A nanobody against a Nocardioides VOC family protein

The nanobody covers a patch of beta strands on a VOC family protein from Nocardioides, along with the loops and helices around them. Nonpolar and aromatic side chains line these strands, with acidic residues and arginines close by. Every structure and binding outcome described here comes from computation, and none has been measured.

Target sequence: MNCKHPNVTTTAPSPTDVDHIGVIVRSIDVAKKFLGETLGLPLLKETDFPERGTKAAFFQLGGSEIEVIECLHEEARRVRLGDNEARIEHIAVQVPQLNAMLEHLGAVGAQMDAEPIVYDGDLMSFSLPATTMGVRFQFMQKGAGRGAHGS

Starting nanobody: DVQLVESGGGLVQPGGSLRLSCAASGFTSSIAAMGWFRQAPGKEREFIGAIDLVDGKTYYAVSEKGRFTISRDNSKNTLYLQMNSLRPEDTAVYYCAAALELPHPTPSPEYFQYWGQGTLVTVSS

Folding the sequences together gives this model.
């Protein structure tokens, strides 16, 4: 899979787009002011889920989104954010063929934290950050989960 | 405090169906997701699927596609796992689990803080 001339697989599994970037923030209001007012990004939606202990806001950036999440429980905030004002939690990328991407990642020593899942019609897998430069990647194949029924 | 109690396990023949229940008590608005895992003897714990309690969306391991369905009954604080077309390899202890936060869907057990005691499902003729 590494030789381009006889094995042209490196470009076929490659990410095609950033789907979204998830960011944990200390204050969603500060983040909304910066992203929405200072940078001028369109606010797509907000969520306030007391049952989840979070607030979130989604901003459009081209064909991608920036998701900012505020942890409302002090214990969770301390673990997830520490003393930082913000931290990238994951980078979600779209791939044409998840199974090909996972095979390639495995061949170069990257590891996933579990078997792939289907969520909202999409097929996805999440990396172990220690094997992907300290950043959690979410690899997504859009729409692939709709045909994954075991009939 | 949160308690999760599974029930509905038992002996079933191949091709049969079984519905597991998970009674949750003591949970608060901080519970973000509930899910099902299983563990066969000598194997690692395996994710089956979960429901995001905030938006109601479900997600499943690819290996369980179409055979298993997760649902809940809000009036009874109960999570269900409907299992169809059961096979001998589905024999395992089935666990209900709950997560305090779920910033993104993930099948990793480390994101689930609460676990039930498990209920045994045996698929055998």
């Amino acid at each position: 899979m590494n030789c381009k001339h006889p094995n042209v697989t490196t470009t076929a599994p490659s990410p095609t787009d950033v789907d979204h970037i998830g960011v944990i923030v200390r204050s969603i209001d500060v983040a909304k002011k910066f992203l929405g007012e200072t940078l001028g990004l369109p606010l797509l939606k907000e969520t306030d889920f007391p049952e989840r202990g979070t607030k979130a806001a989604f901003f459009q950036l081209g064909g991608s989104e920036i998701e900012v999440i505020e942890c409302l429980h002090e214990e969770a905030r301390r673990v997830r954010l520490g003393d930082n004002e913000a931290r990238i939690e994951h980078i979600a990328v779209q791939v044409p063929q998840l199974n090909a991407m996972l095979e390639h990642l495995g061949a170069v020593g990257a590891q996933m934290d579990a078997e792939p899942i289907v969520y909202d019609g999409d097929l996805m897998s999440f990396s172990l950050p220690a094997t992907t430069m300290g950043v959690r990647f979410q690899f997504m194949q859009k729409g692939a989960g709709r045909g994954a029924h075991g009939s | 405090d949160v308690q999760l109690v599974e029930s509905g396990g038992g002996l079933v023949q191949p091709g049969g169906s079984l519905r597991l229940s998970c009674a949750a008590s003591g949970f608060t608005s901080s519970i973000a997701a509930m899910g099902w895992f299983r563990q066969a003897p000598g194997k690692e714990r395996e994710f089956i699927g979960a429901i995001d309690l905030v938006d109601g969306k479900t997600y499943y391991a690819v290996s369980e596609k179409g055979r298993f369905t997760i649902s809940r009954d809000n009036s009874k604080n109960t999570l269900y796992l409907q299992m169809n077309s059961l096979r001998p390899e589905d024999t395992a202890v089935y666990y209900c689990a709950a997560a305090l936060e779920l910033p993104h869907p993930t099948p990793s057990p480390e994101y689930f803080q609460y676990w039930g005691q498990g209920t045994l499902v045996t698929v055998s003729s």

Numbering runs sequentially along each chain, without an antibody scheme, and all changes are in the binder. At the start, its CDR3 loop sets P103 against target I69 and R80, H104 against target H90 and F126, and P105 against target Y119. In CDR2, D52 and K57 form salt bridges with target R52 and D120, respectively.

Round 1. What happens with A32H in CDR1 and Y111E in CDR3?

Result: The variant is a poorer predicted binder and is dropped. Binder A32 originally rests against target R52, while Y111 grazes target E89 and R136. The variant cannot be placed reliably on the target, so there are no new contacts to explain the decline.

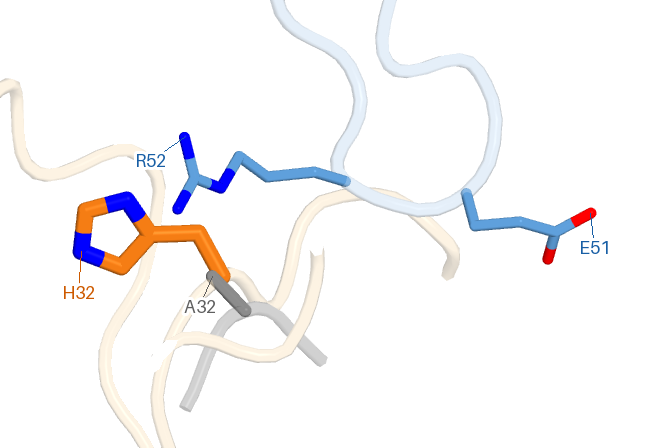
A32H near target E51 and R52, with the old side chain gray, the new one orange and target residues blue. Dashes in these pictures mark polar contacts in a single prediction; the text follows the consensus of the predictions, so the two can differ.

Round 2. What do Y59W in CDR2 and S108Y in CDR3 do?

Result: Predicted binding is about the same, so the starting design stays. Binder W59 covers target I117 and Y119 as the tyrosine does. Where S108 only brushes target D113, Y108 reaches target D113, A114, F126 and R136 and hydrogen bonds to the arginine. Extra contact does not automatically make a better design.

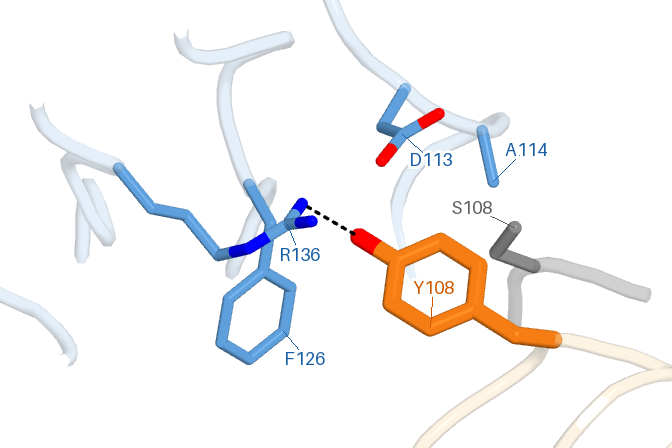
S108Y with target D113, A114, F126 and R136.

Round 3. How does the design respond to I31D in CDR1 and V54T in CDR2?

Result: The pair is predicted to impair binding and is not kept. Beforehand, binder I31 skims target E51 and V54 leans on target R52; afterward, no dependable pose emerges. An aspartate near target E51 might be repelled, but neither change is tested alone.

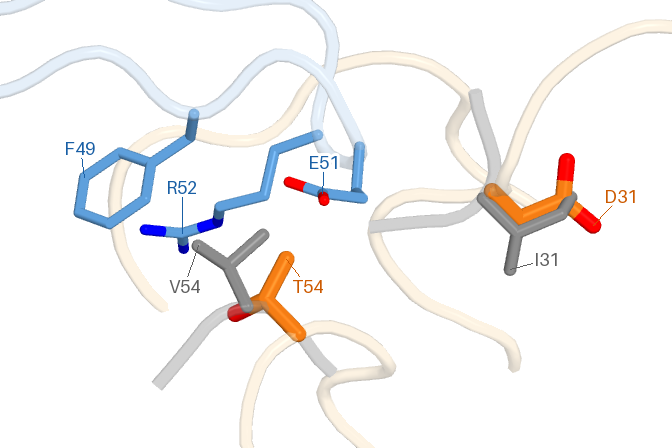
V54T and I31D with target F49, E51 and R52.

Round 4. What comes of P103Y in CDR3?

Result: The modelled interface improves, making this the best design so far. The proline touches target I69 and R80, whereas the tyrosine spans target I24, T54, I69 and E89. A longer side chain probably fills this partly nonpolar site more fully. Elsewhere, binder L100 meets target E75, and binder E110 gains a backbone hydrogen bond with target R80.

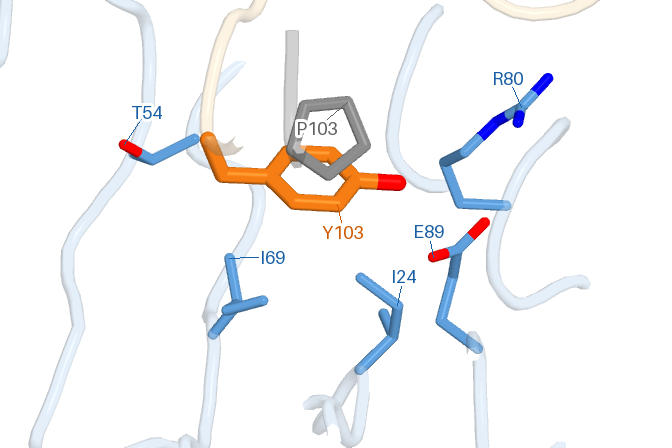
P103Y among target I24, T54, I69, R80 and E89.

Round 5. With Y103 in place, what about D52E in CDR2 and E101D in CDR3?

Result: The predicted effect is positive, and both changes join the best design so far. Binder residue 52 trades its salt bridge with target R52 for packing and a hydrogen bond with target Y119. The shorter D101 keeps the contact with target A76 and the salt bridge with R80, and also nestles against target G53 and T54. Charge is conserved, so reach seems to matter, though the credit cannot be divided.

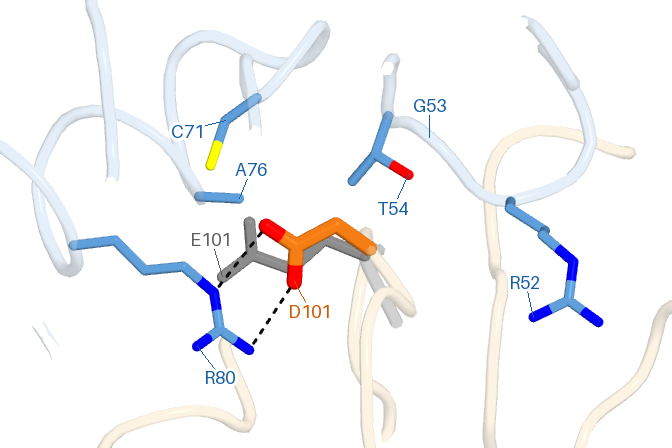
E101D with target G53, T54, A76 and R80.

Round 6. What is the effect of Y59P in CDR2?

Result: The modelled interface deteriorates sharply, so Y59 stays. Its ring lies against target I117 and Y119, while proline makes no lasting contact. Nearby, binder K57 loses target Y119 and its salt bridge with D120. Besides removing the aromatic surface, proline may distort the local backbone.

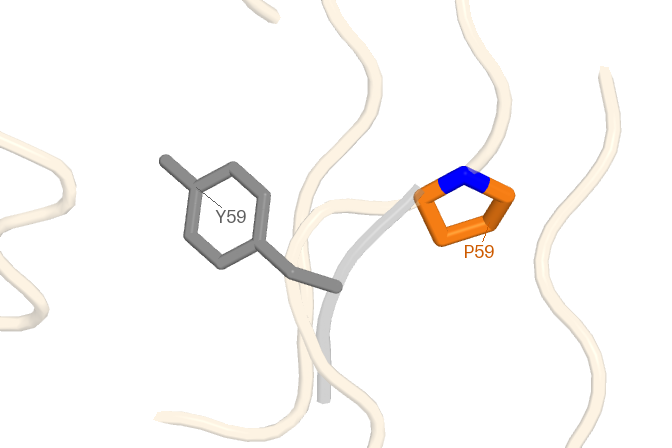
Y59P, with the old binder laid onto the new pose.

Round 7. How do Y103E and Y114H, both in CDR3, fare?

Result: They give a poorer predicted binder and are discarded. Binder Y103 now contacts target I24, I69 and H90. Glutamate keeps I69 and forms a salt bridge with target R80, but sits close to the acidic target E89. Repulsion and lost packing plausibly outweigh the new bridge. Binder residue 114 hardly reaches target E75 in either form.

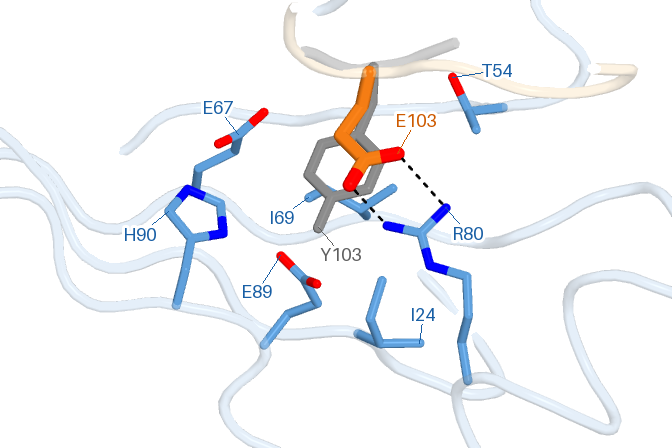
Y103E among target I24, I69, R80, E89 and H90.

Round 8. What follows from D101E and P105I in CDR3?

Result: The predicted effect is strongly negative, and the pair is rejected. Before the changes, binder D101 bridges to target R80, and P105 sits against target I117 and Y119. The variant has no trustworthy pose, so its contacts cannot show which change is responsible.

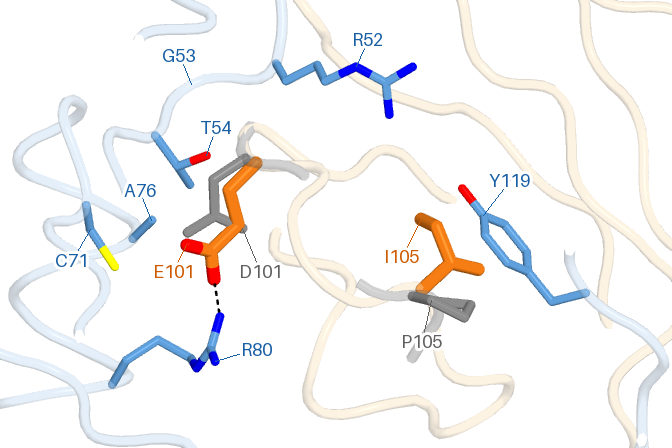
D101E and P105I with target G53, T54, A76, R80 and Y119.

Round 9. What if CDR3 carries Y103V and Y111W?

Result: The modelled interface is about as good, and the best design so far stands. Binder V103 keeps target I24 and I69 and touches R80 and E89, suggesting that an aromatic ring is not essential here. Binder W111 still lies against target R80, E89 and R136, though without the tyrosine's hydrogen bonds to the latter two. Binder H104 gains a hydrogen bond to target E89, which may compensate.

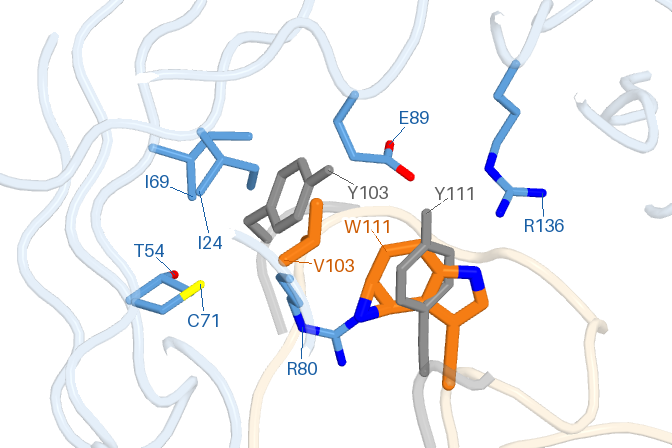
Y103V and Y111W with target I24, I69, R80, E89 and R136.

Round 10. What does Y111W do alongside P105M in CDR3?

Result: This is a much poorer predicted binder and is set aside. M105 retains target I117 and Y119, while W111 loses target R136 and makes a backbone hydrogen bond with R80. The salt bridge from binder K57 to target D120 disappears, as does binder P107's contact with target A114. Since Y111W is tolerated in round 9, suspicion falls on replacing the proline.

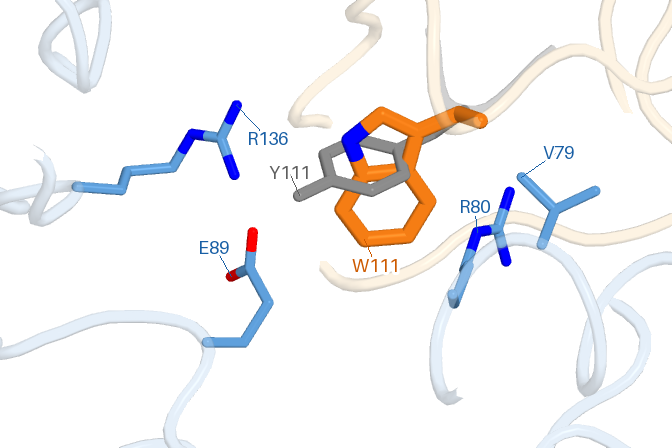
Y111W with target V79, R80, E89 and R136.

Round 11. What does P105I do by itself?

Result: It is predicted to impair binding, so the proline remains. Isoleucine keeps target I117 and Y119 and adds M124, but binder D101 no longer presses against target R80. Proline's rigidity may hold CDR3 in a useful shape. The larger decline in round 8 suggests that D101E adds harm in that setting.

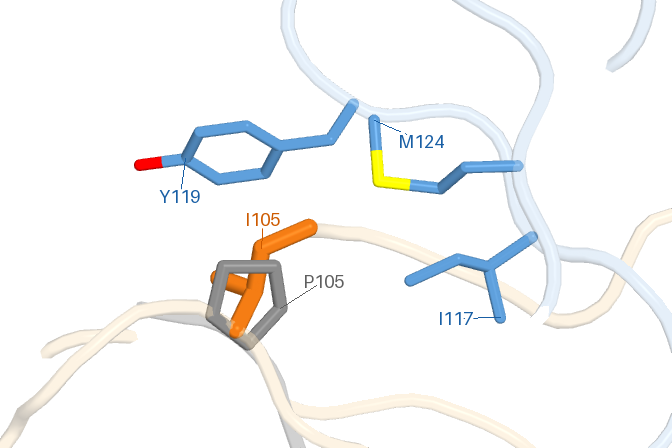
P105I with target I117, Y119 and M124.

Round 12. How does Q113D, near the end of CDR3, affect the design?

Result: The modelled interface deteriorates, and Q113 is retained. The glutamine touches target A76, whereas aspartate forms a salt bridge with target R80. Meanwhile, binder D101 loses its packing against that arginine, and binder Y103 loses target H90. The new acid may draw R80 away from an existing partner.

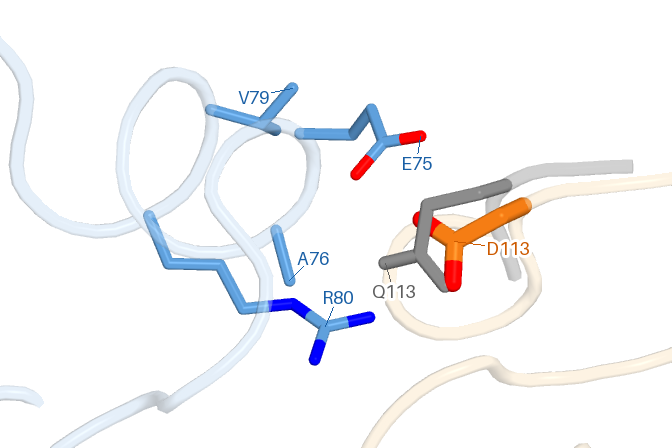
Q113D near target E75, A76, V79 and R80.

Round 13. What happens with D101G in CDR3?

Result: The change is predicted to impair binding severely and is not adopted. Aspartate fits against target G53, T54 and A76 and pairs with R80, while glycine makes only glancing contacts. The pose shifts, and binder L102 loses its backbone hydrogen bond with target R52. Losing the side chain and loosening the loop could both contribute.

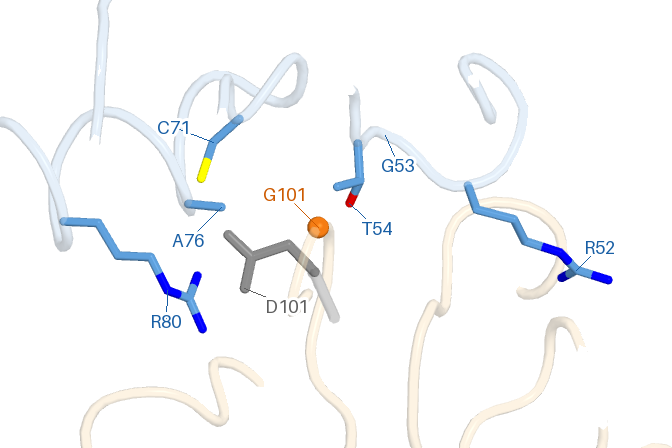
D101G with target R52, G53, T54, A76 and R80.

Round 14. What comes of K57V in CDR2 with L102Q in CDR3?

Result: The predicted effect is neutral, and neither is carried forward. Binder V57 gives up the salt bridge with target D120 and scarcely reaches Y119. Binder Q102 loses the leucine's packing against target R52 but preserves the hydrogen bond between their backbones. Those side-chain contacts appear dispensable here.

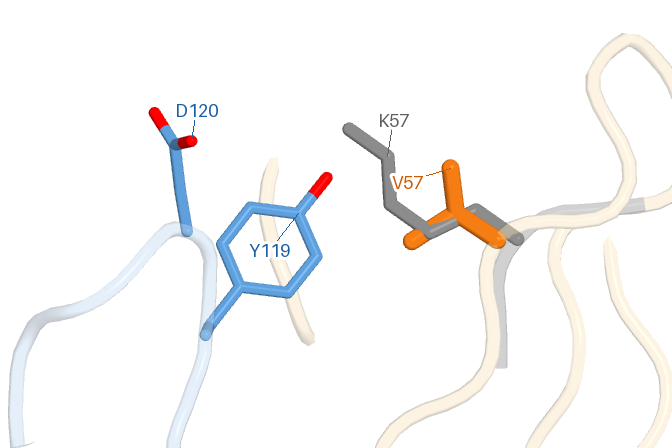
K57V beside target Y119 and D120.

Round 15. What is the effect of L100V in CDR3?

Result: The variant is a far poorer predicted binder, so L100 stays. Leucine lies against target H73 and E75, whereas valine merely brushes target R52. The nanobody shifts, and despite some new contacts elsewhere, binder D101 leaves target G53 and T54. A shorter side chain that branches next to the backbone may be unable to seat this part of the loop.

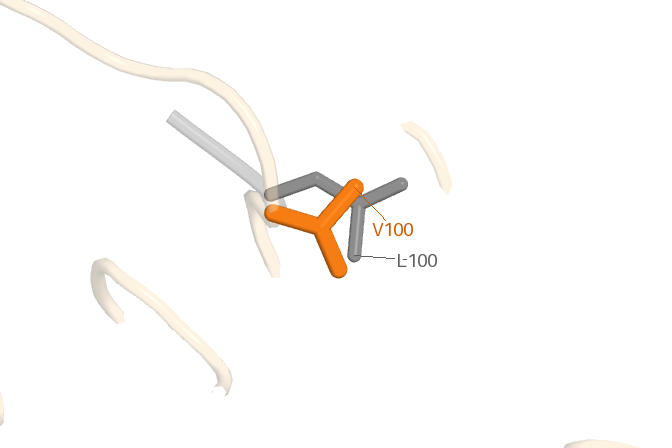
L100V, with the old binder superimposed on the new pose.

Round 16. How do the CDR3 neighbors L102N and Y103L fare?

Result: Predicted binding is essentially unchanged, and the best design so far is kept. Binder N102 maintains the backbone hydrogen bond with target R52, and L103 contacts target I24, I69 and R80. Leucine, valine and tyrosine at binder position 103 all reach both isoleucines, which may be what counts there.

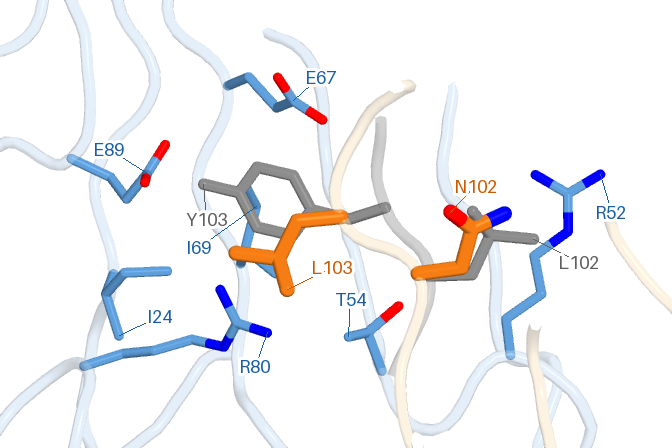
Y103L and L102N with target I24, R52, I69 and R80.

Round 17. What follows from D55W in CDR2 with D101E in CDR3?

Result: The modelled interface improves greatly, and this becomes the best design so far. Binder D55 forms a salt bridge with target R52; tryptophan instead spreads over target K45, E46, T47, A56, A57 and F58 and hydrogen bonds to E67. Binder E101 rests against target H73 and A76, without the aspartate's bridge to R80. The pose shifts, pairing the backbones of binder Y60 and target V118, while binder A32 and F47 lose target R52 and I117, respectively. The broad tryptophan contact is the likeliest source of the gain, but D55W is not tested alone.

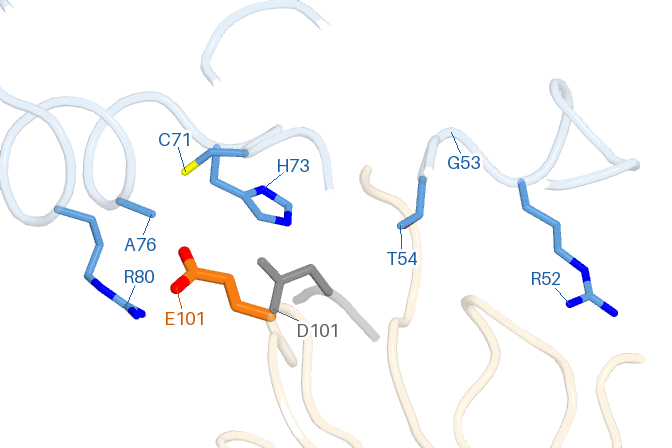
D101E with target G53, T54, H73, A76 and R80.

Round 18. What do S29I in CDR1 and V54H in CDR2 do?

Result: Their predicted effect is strongly negative, and both are dropped. Binder S29 has no stable target contact, while V54 sits against target T54. Histidine might crowd the surface next to binder W55, but with no reliable pose for the variant, that remains a guess.

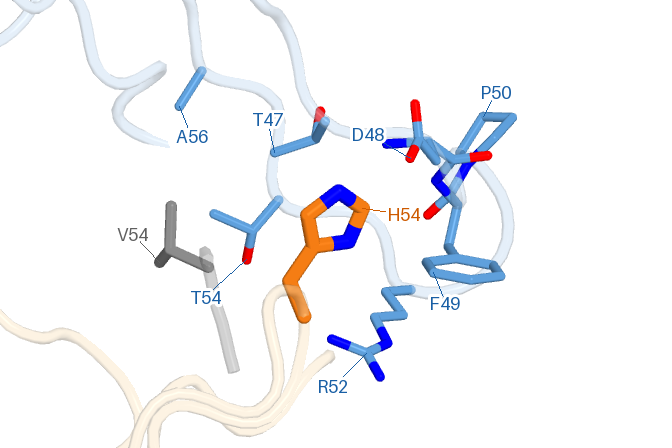
V54H, with the variant laid onto the earlier design's pose, near target T47, F49, R52, T54 and A56.

The best design overall comes from round 17. It carries D52E, D55W and P103Y, with position 101 back at its original glutamate. It is a far better predicted binder than the start, and its interface is modelled with confidence.

Final nanobody: DVQLVESGGGLVQPGGSLRLSCAASGFTSSIAAMGWFRQAPGKEREFIGAIELVWGKTYYAVSEKGRFTISRDNSKNTLYLQMNSLRPEDTAVYYCAAALELYHPTPSPEYFQYWGQGTLVTVSS

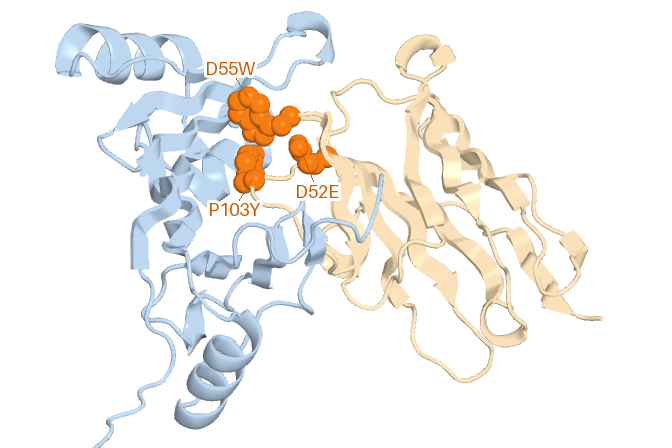
The whole final complex, with the target pale blue, the binder pale orange and side chains that differ from the start as orange spheres.

What does this target want from a binder?

The predictions favor nonpolar and aromatic side chains laid across its strands. In CDR2, that means W55 on the patch around target A56 and F58, Y59 over target I117 and Y119, and E52 hydrogen bonding to target Y119. Framework residues Y60 and V62 add backbone bonds to target V118 and P116. In CDR3, they favor tyrosine at 103 reaching target I24 and I69, though leucine and valine hold up in paired changes. They also favor leucine at 100, proline at 105, and an acidic residue at 101 whose preferred length seems to depend on the pose. Binder H104 and Y111 supply hydrogen bonds to the target's charged residues.

The predictions argue against proline at binder position 59, valine at 100, glycine at 101 and replacing P105. On the weaker evidence of paired changes, they also discourage polar replacements for binder V54 and acids near target E89. Salt bridges alone are a poor guide: new ones to target R80 accompany poorer predicted binding, while the largest predicted gain comes with giving up bridges to target R52 and R80.